User: The target is the ribosome maturation factor RimM from Rhodothermales, possibly just one domain of it: MERVDPDELLLMGYVARAHGVRGAFKVVPETDDPTRFETLETIYVGRSPETARPVRLERVQYQPTRRGLIVLLQVAEVTDRDAAQALRGLRVYARRSDLPPLAEGEFFLHDLIGLRVETEAGETVGTVIEVLEMPAHLIYVVGRPGRPHAMVPDVEVFVRELDLEGRRLVIRPIEGLLD

The starting design is a 68-residue minibinder: MSYDDMTLNEKFLFLLNLALENGEELDEEDFTLKKFVERLEREIPDARREFDDYEDFAEKLERARRRR

How does it sit?

Advisor: Its first helix lies across the target's H137, I139, M151 and P153. The following loop and helix 2 cover the target's V155 to F158 and I174 to L177, while helix 4 and the tail run along its E130 to M134. All structures and binding changes here are computed by a model, not measured.

User: The first round is L16E, in helix 1, where the leucine rests on the target's H137 and P153. Does this variant retain less affinity than the starting design?

Advisor: Yes, it is predicted to retain less, so the start remains the running best. The glutamate keeps both partners and hydrogen bonds to H137, but binder N17 loses target P135. The new bond probably cannot repay the cost of partly burying a charge against a proline.

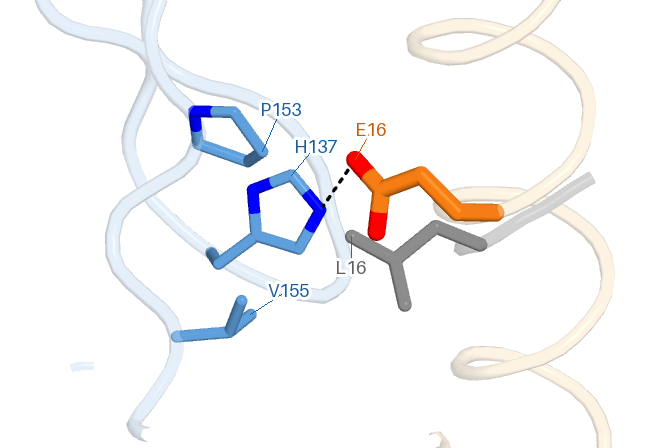
L16E beside target H137, P153 and V155, with the old side chain gray, the new one orange and target residues blue. Only one of the repeated predictions is pictured each time, with dashes for its possible hydrogen bonds; the discussion ignores those that don't recur across predictions.

User: Binder N17 touches the target's P135 and H137 and hydrogen bonds to the backbone of A136. Might N17D make a weaker binder?

Advisor: Not weaker, just about equivalent in the prediction, so it is not kept. The similarly sized aspartate preserves those contacts, reaches target M134 and hydrogen bonds to H137, while binder L20 loses A136. Extra contacts need not bring a gain.

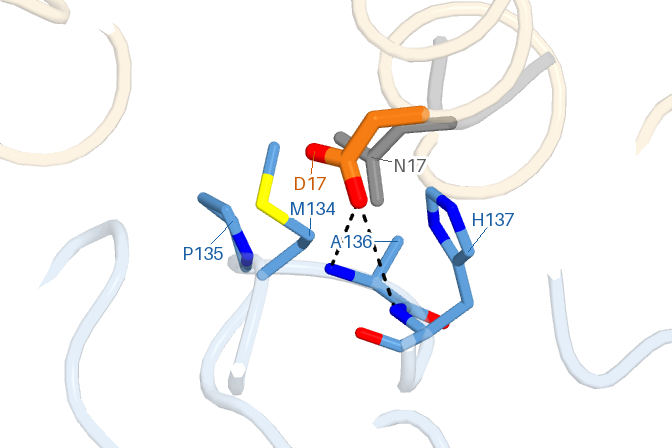
N17D with target M134, P135, A136 and H137.

User: Binder Y54, in a loop, lies against the target's R88 and P135, and L61 in helix 4 grazes its M151. How would Y54L with L61S change engagement?

Advisor: Modelled engagement is about unchanged, and the running best stays. Neither new residue holds a steady contact, the pose shifts, and helix 1 loses some contacts with target A136 and H137. The two original side chains seem dispensable at this stage, though the shift complicates that reading.

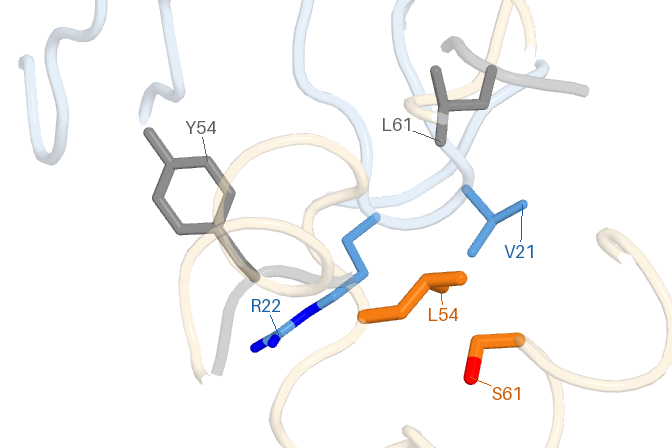
Y54L and L61S, with the old binder laid onto the new pose and target V21 and R22 drawn.

User: Binder L13 sits on the target's I139, M151 and P153, and loop residue F31 brushes its I174 and E175. After L13A and F31Y, how well does the design bind?

Advisor: Better than before, by the prediction, and this becomes the running best. A13 touches only I139, and Y31 just skims I174. Binder N9 and E10 now reach target M151, with N9 hydrogen bonding to its backbone, although binder N17 loses P135 and L20 loses the target's R67. A smaller residue at 13 may let the helix settle closer, but neither replacement is tested alone.

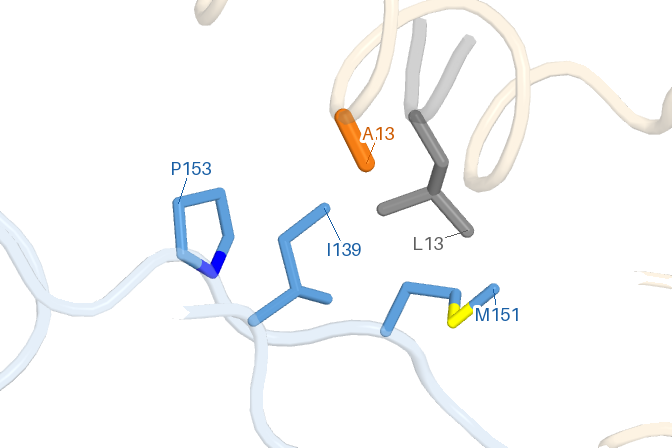
L13A with target I139, M151 and P153.

User: Next come F12Y, L20I, E28T and Y54E. On the target, F12 contacts P153 and F158, L20 contacts H137, E28 contacts V157, and Y54 contacts M134 and P135. Does this variant retain less affinity than the running best?

Advisor: Yes, far less is predicted, and it is dropped. Y12 and T28 keep their partners, I20 moves to target A136, and E54 trades its packing for a salt bridge with target R88. Binder L26 loses F158. A hydroxyl in the nonpolar patch around position 12 could be costly, but any of these replacements may contribute.

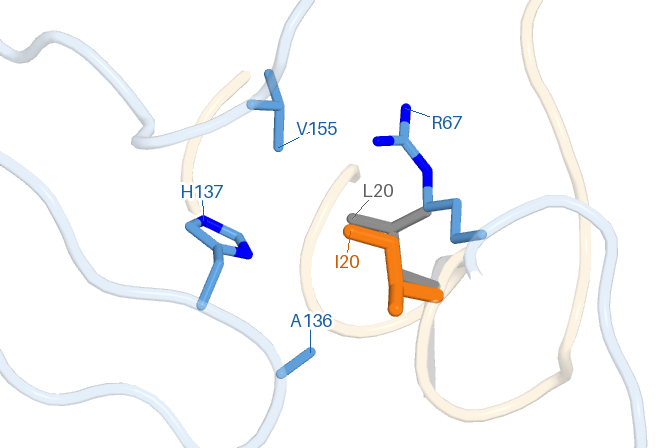
L20I, with the old binder laid onto the new pose and target R67, A136, H137 and V155 drawn.

User: In the running best, N17 meets the target's M134 and H137 and bonds to the A136 backbone. Would N17S make a weaker binder?

Advisor: Not weaker; stronger, in fact, according to the model, so S17 is carried forward. Serine touches only M134, while binder E10 loses M151 and A13 loses I139. The contacts don't explain the gain, though a smaller side chain may fit more easily beside this target loop.

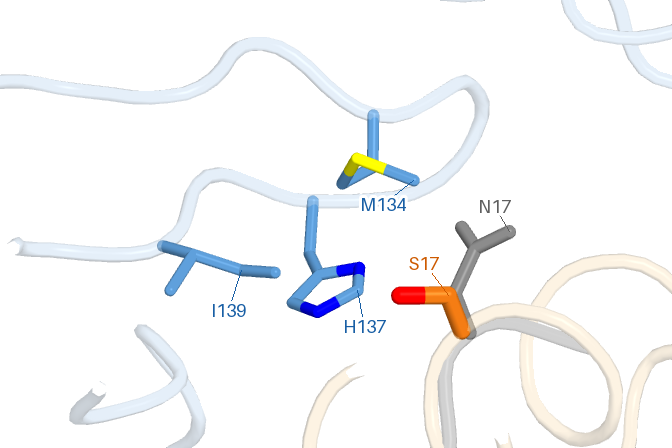
N17S, with the old binder laid onto the new pose and target M134, H137 and I139 drawn.

User: Binder S17 touches target M134, and loop residue T32 leans on target E175. How would S17Y with T32D change engagement?

Advisor: It weakens predicted engagement sharply, and both are discarded. Y17 spreads over target M134, P135 and H137, and other contacts rearrange, while D32 puts a negative charge near E175. Repulsion there is a plausible cause, as is crowding by the tyrosine.

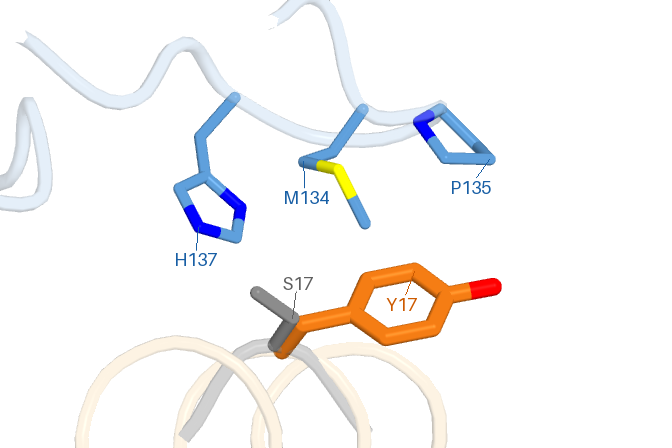
S17Y, with the old binder laid onto the new pose and target M134, P135 and H137 drawn.

User: Binder L8 has no steady partner. F12 lies on the target's P153, F158 and L177, and L16 on P153. A64, in helix 4, touches V141 and makes a backbone hydrogen bond to H149. After L8R, F12L, L16V and A64V, how well does it bind?

Advisor: Probably better than before, and all four enter the running best. R8 still has no steady partner, L12 keeps P153 and F158, V16 touches H137 and P153, and V64 nestles among L132, V141 and H149. Binder E28 gains a salt bridge with target R160, Y31 a backbone bond with E175, and F36 a contact with V157, while L26 loses V157 and F158. Valine at 64 may fill a nonpolar hollow better, though the credit belongs to the set.

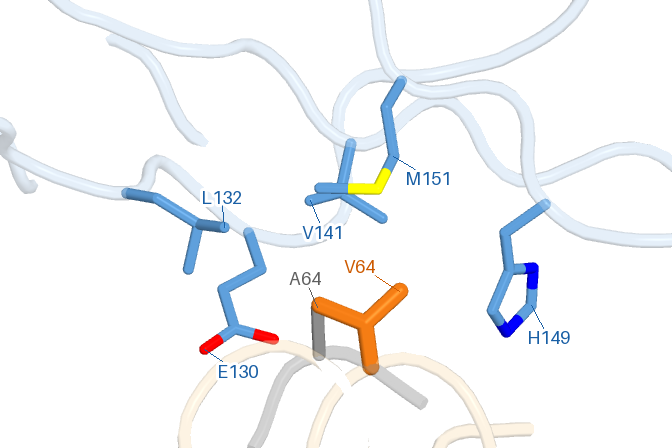
A64V with target E130, L132, V141, H149 and M151.

User: Binder E10 only grazes target M151, and loop residue D30 only grazes target I174. Does the variant with E10M and D30Q retain less affinity?

Advisor: Yes, much less in the model, so it is set aside. M10 skims M151 and Q30 skims target R172. Elsewhere, binder Y31 loses its backbone bond with E175, L33 loses L177, and V64 loses its packing against H149. The replacements' own faint contacts don't explain so large a drop, and the effect may be indirect.

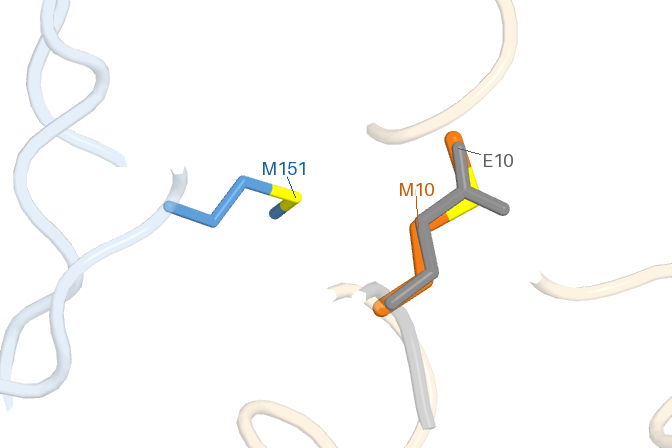
E10M, with the old binder laid onto the new pose and target M151 drawn.

User: Staying with D30 and its light touch on target I174, I wonder whether D30E makes a weaker binder.

Advisor: It is predicted to be about equivalent, and D30 stays. E30 makes a backbone hydrogen bond to target R172. This peripheral position seems to accept either acidic side chain.

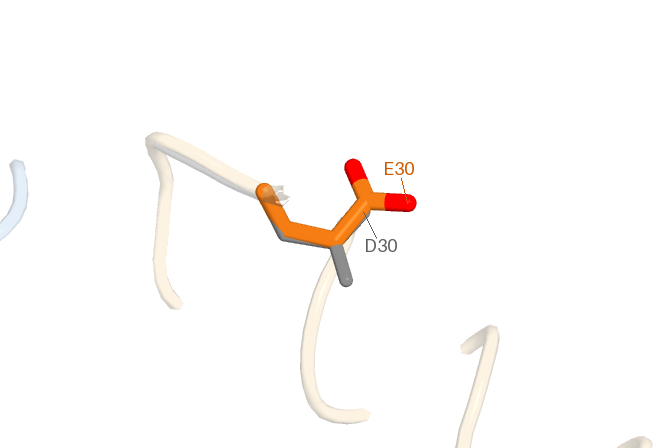
D30E, with the old binder laid onto the new pose and no target residue close enough to draw.

User: Binder N9 packs against target M151 and bonds to its backbone, while E28 touches V157 and pairs with R160. In helix 2, L33 bonds backbone to backbone with E175 and covers G176 and L177, and F36 contacts V157, F158 and I174. How would N9L, E28D, L33Y and F36E change engagement?

Advisor: Computed engagement falls steeply, so none is kept. L9 touches target A150 and loses the hydrogen bond, D28 switches to R172, Y33 touches only I174, and E36 has no steady partner. Both backbone bonds to E175 disappear. Swapping an aromatic ring for a charge at a hydrophobic patch is a likely cost, among several.

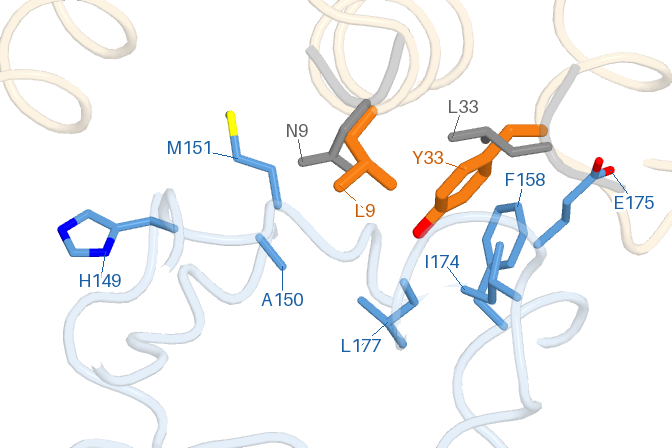
L33Y and N9L with target H149, A150, M151, F158, I174, E175 and L177.

User: Binder A13 rests on the target's I139 and M151, L20 on H137, L26 on V155, and F57 on M134. After A13T, L20I, L26F and F57Y, how well does it bind?

Advisor: Probably far less well, leaving the running best in place. T13 adds a backbone bond to target H137, I20 adds A136, F26 moves to V157, and Y57 adds I139. However, binder E21 loses P135, Y31 its bond with E175, and V64 its packing against H149. Added bulk may disturb the fit. L20I also appears in another poor variant, but never alone.

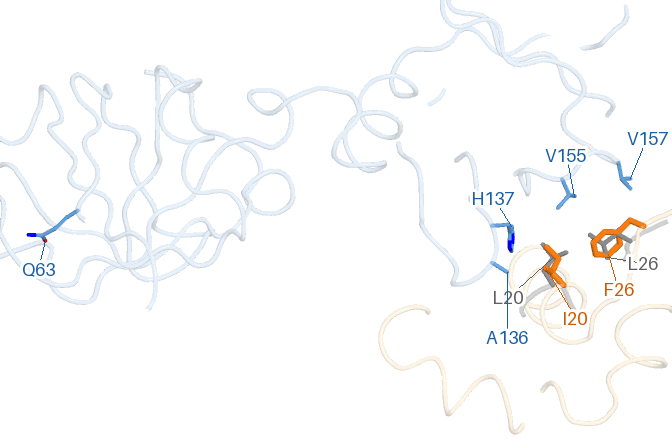
L20I and L26F with target Q63, A136, H137, V155 and V157.

User: Now take L12M, V16Q, L20D and R67A. Binder L12 touches the target's P153 and F158, V16 its H137 and P153, and L20 its H137. The binder's R67, in the tail, lies against I129, bonds to its backbone and makes a backbone bond to H149. Does this variant retain less affinity?

Advisor: Yes, the model expects far less, and it is rejected. M12 keeps its partners, Q16 keeps only P153, D20 hydrogen bonds to H137, and A67 retains just the H149 bond. Binder L26 and E28 lose their hold on target V155, V157 and R160. As with L16E, polar groups may suit this face of helix 1 poorly, although the shortened side chain at 67 could also matter.

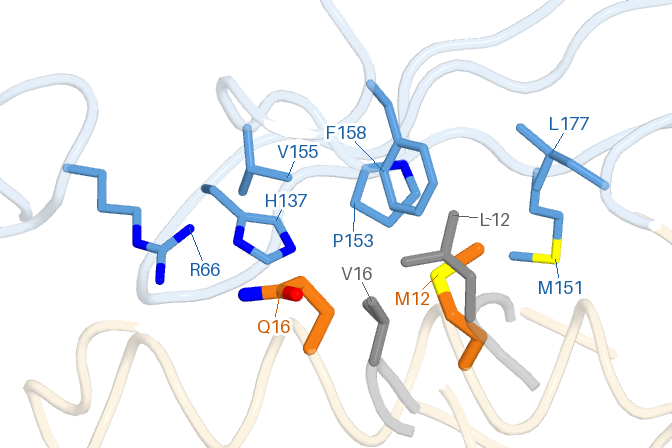
L12M and V16Q with target R66, H137, M151, P153, V155, F158 and L177.

User: Binder D27, in the loop, makes glancing contact with target V157. Might D27S give a weaker binder?

Advisor: No, just an equivalent one by the prediction, and D27 stays. Serine brushes V157 equally lightly, suggesting that this charge contributes little.

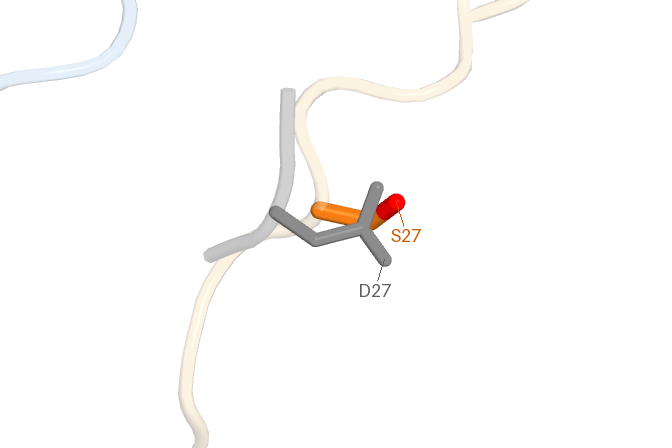
D27S, with no target residue close enough to draw.

User: Binder N9 bonds to target M151, L12 covers P153 and F158, A13 meets I139 and M151, and Y54 touches M134. How would N9H, L12Q, A13Q and Y54V change engagement?

Advisor: Predicted engagement is much weaker, and the variant is dropped. The model cannot place it reliably, so no new contacts can be described. Glutamines at 12 and 13 plausibly spoil the nonpolar face of helix 1, but that is only an inference.

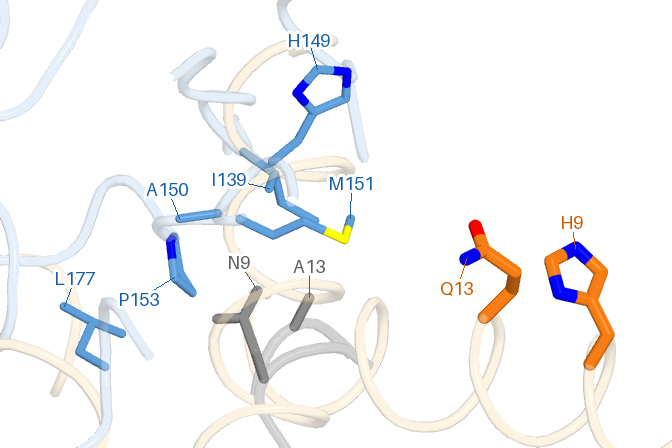
N9H and A13Q, with the variant laid onto the earlier design's pose and target I139, H149, A150, M151, P153 and L177 drawn.

User: The binder's R67 packs against target I129 and hydrogen bonds with both I129 and H149. After R67K, how well does it bind?

Advisor: Probably about as well as before, so arginine stays. Lysine keeps the I129 packing and H149 bond, and trades the I129 bond for a salt bridge with target E130. Either long, positive side chain seems to serve.

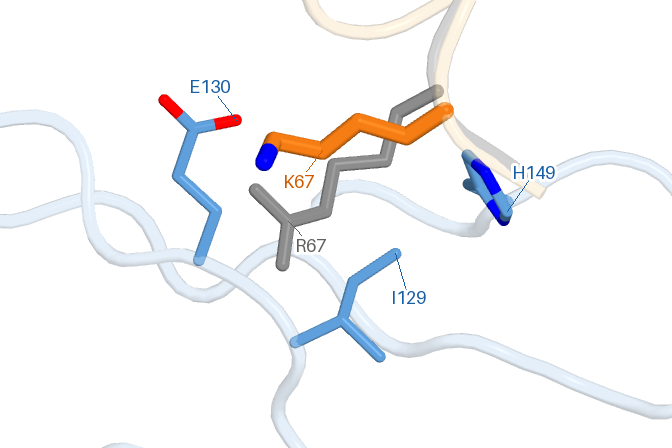
R67K with target I129, E130 and H149.

User: Which design is best overall?

Advisor: The one from round eight, carrying L8R, F12L, L13A, L16V, N17S, F31Y and A64V. Its interface is confidently modelled, and it is predicted to bind far better than the start: MSYDDMTRNEKLAFLVSLALENGEELDEEDYTLKKFVERLEREIPDARREFDDYEDFAEKLERVRRRR

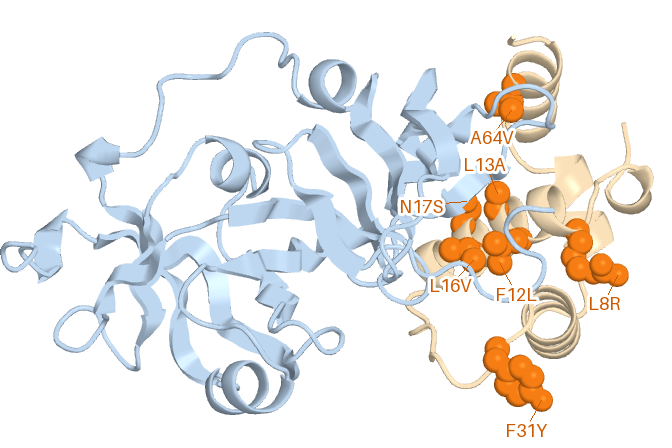
The final complex, with the target pale blue, the binder pale orange and side chains that differ from the start as orange spheres.

User: What does this target want from a binder?

Advisor: The predictions favor a compact, largely nonpolar face on helix 1: L12, A13, V16 and L20 against the target's H137, I139, M151, P153 and F158. Beside them, binder N9 bonds to the M151 backbone, and a small serine does best at 17.

They also favor hydrophobic L33 and F36 against the target's V157, F158, I174 and L177, with backbone bonds from binder 31 and 33 to E175. In helix 4, F57 covers target M134 and V64 sits among L132, V141 and H149. At the edges, binder E28 and R63 pair with target R160 and E130, and 67 takes arginine or lysine. Binder 27 and 30 tolerate the modest single replacements tried.

The predictions argue against a negative charge at binder 16. Less certainly, because these come in combinations, they disfavor polar residues at 12, 20 or 36, more bulk at 13 or 17, and an acid at 32 facing target E175. Throughout, fit appears to matter more than added contacts.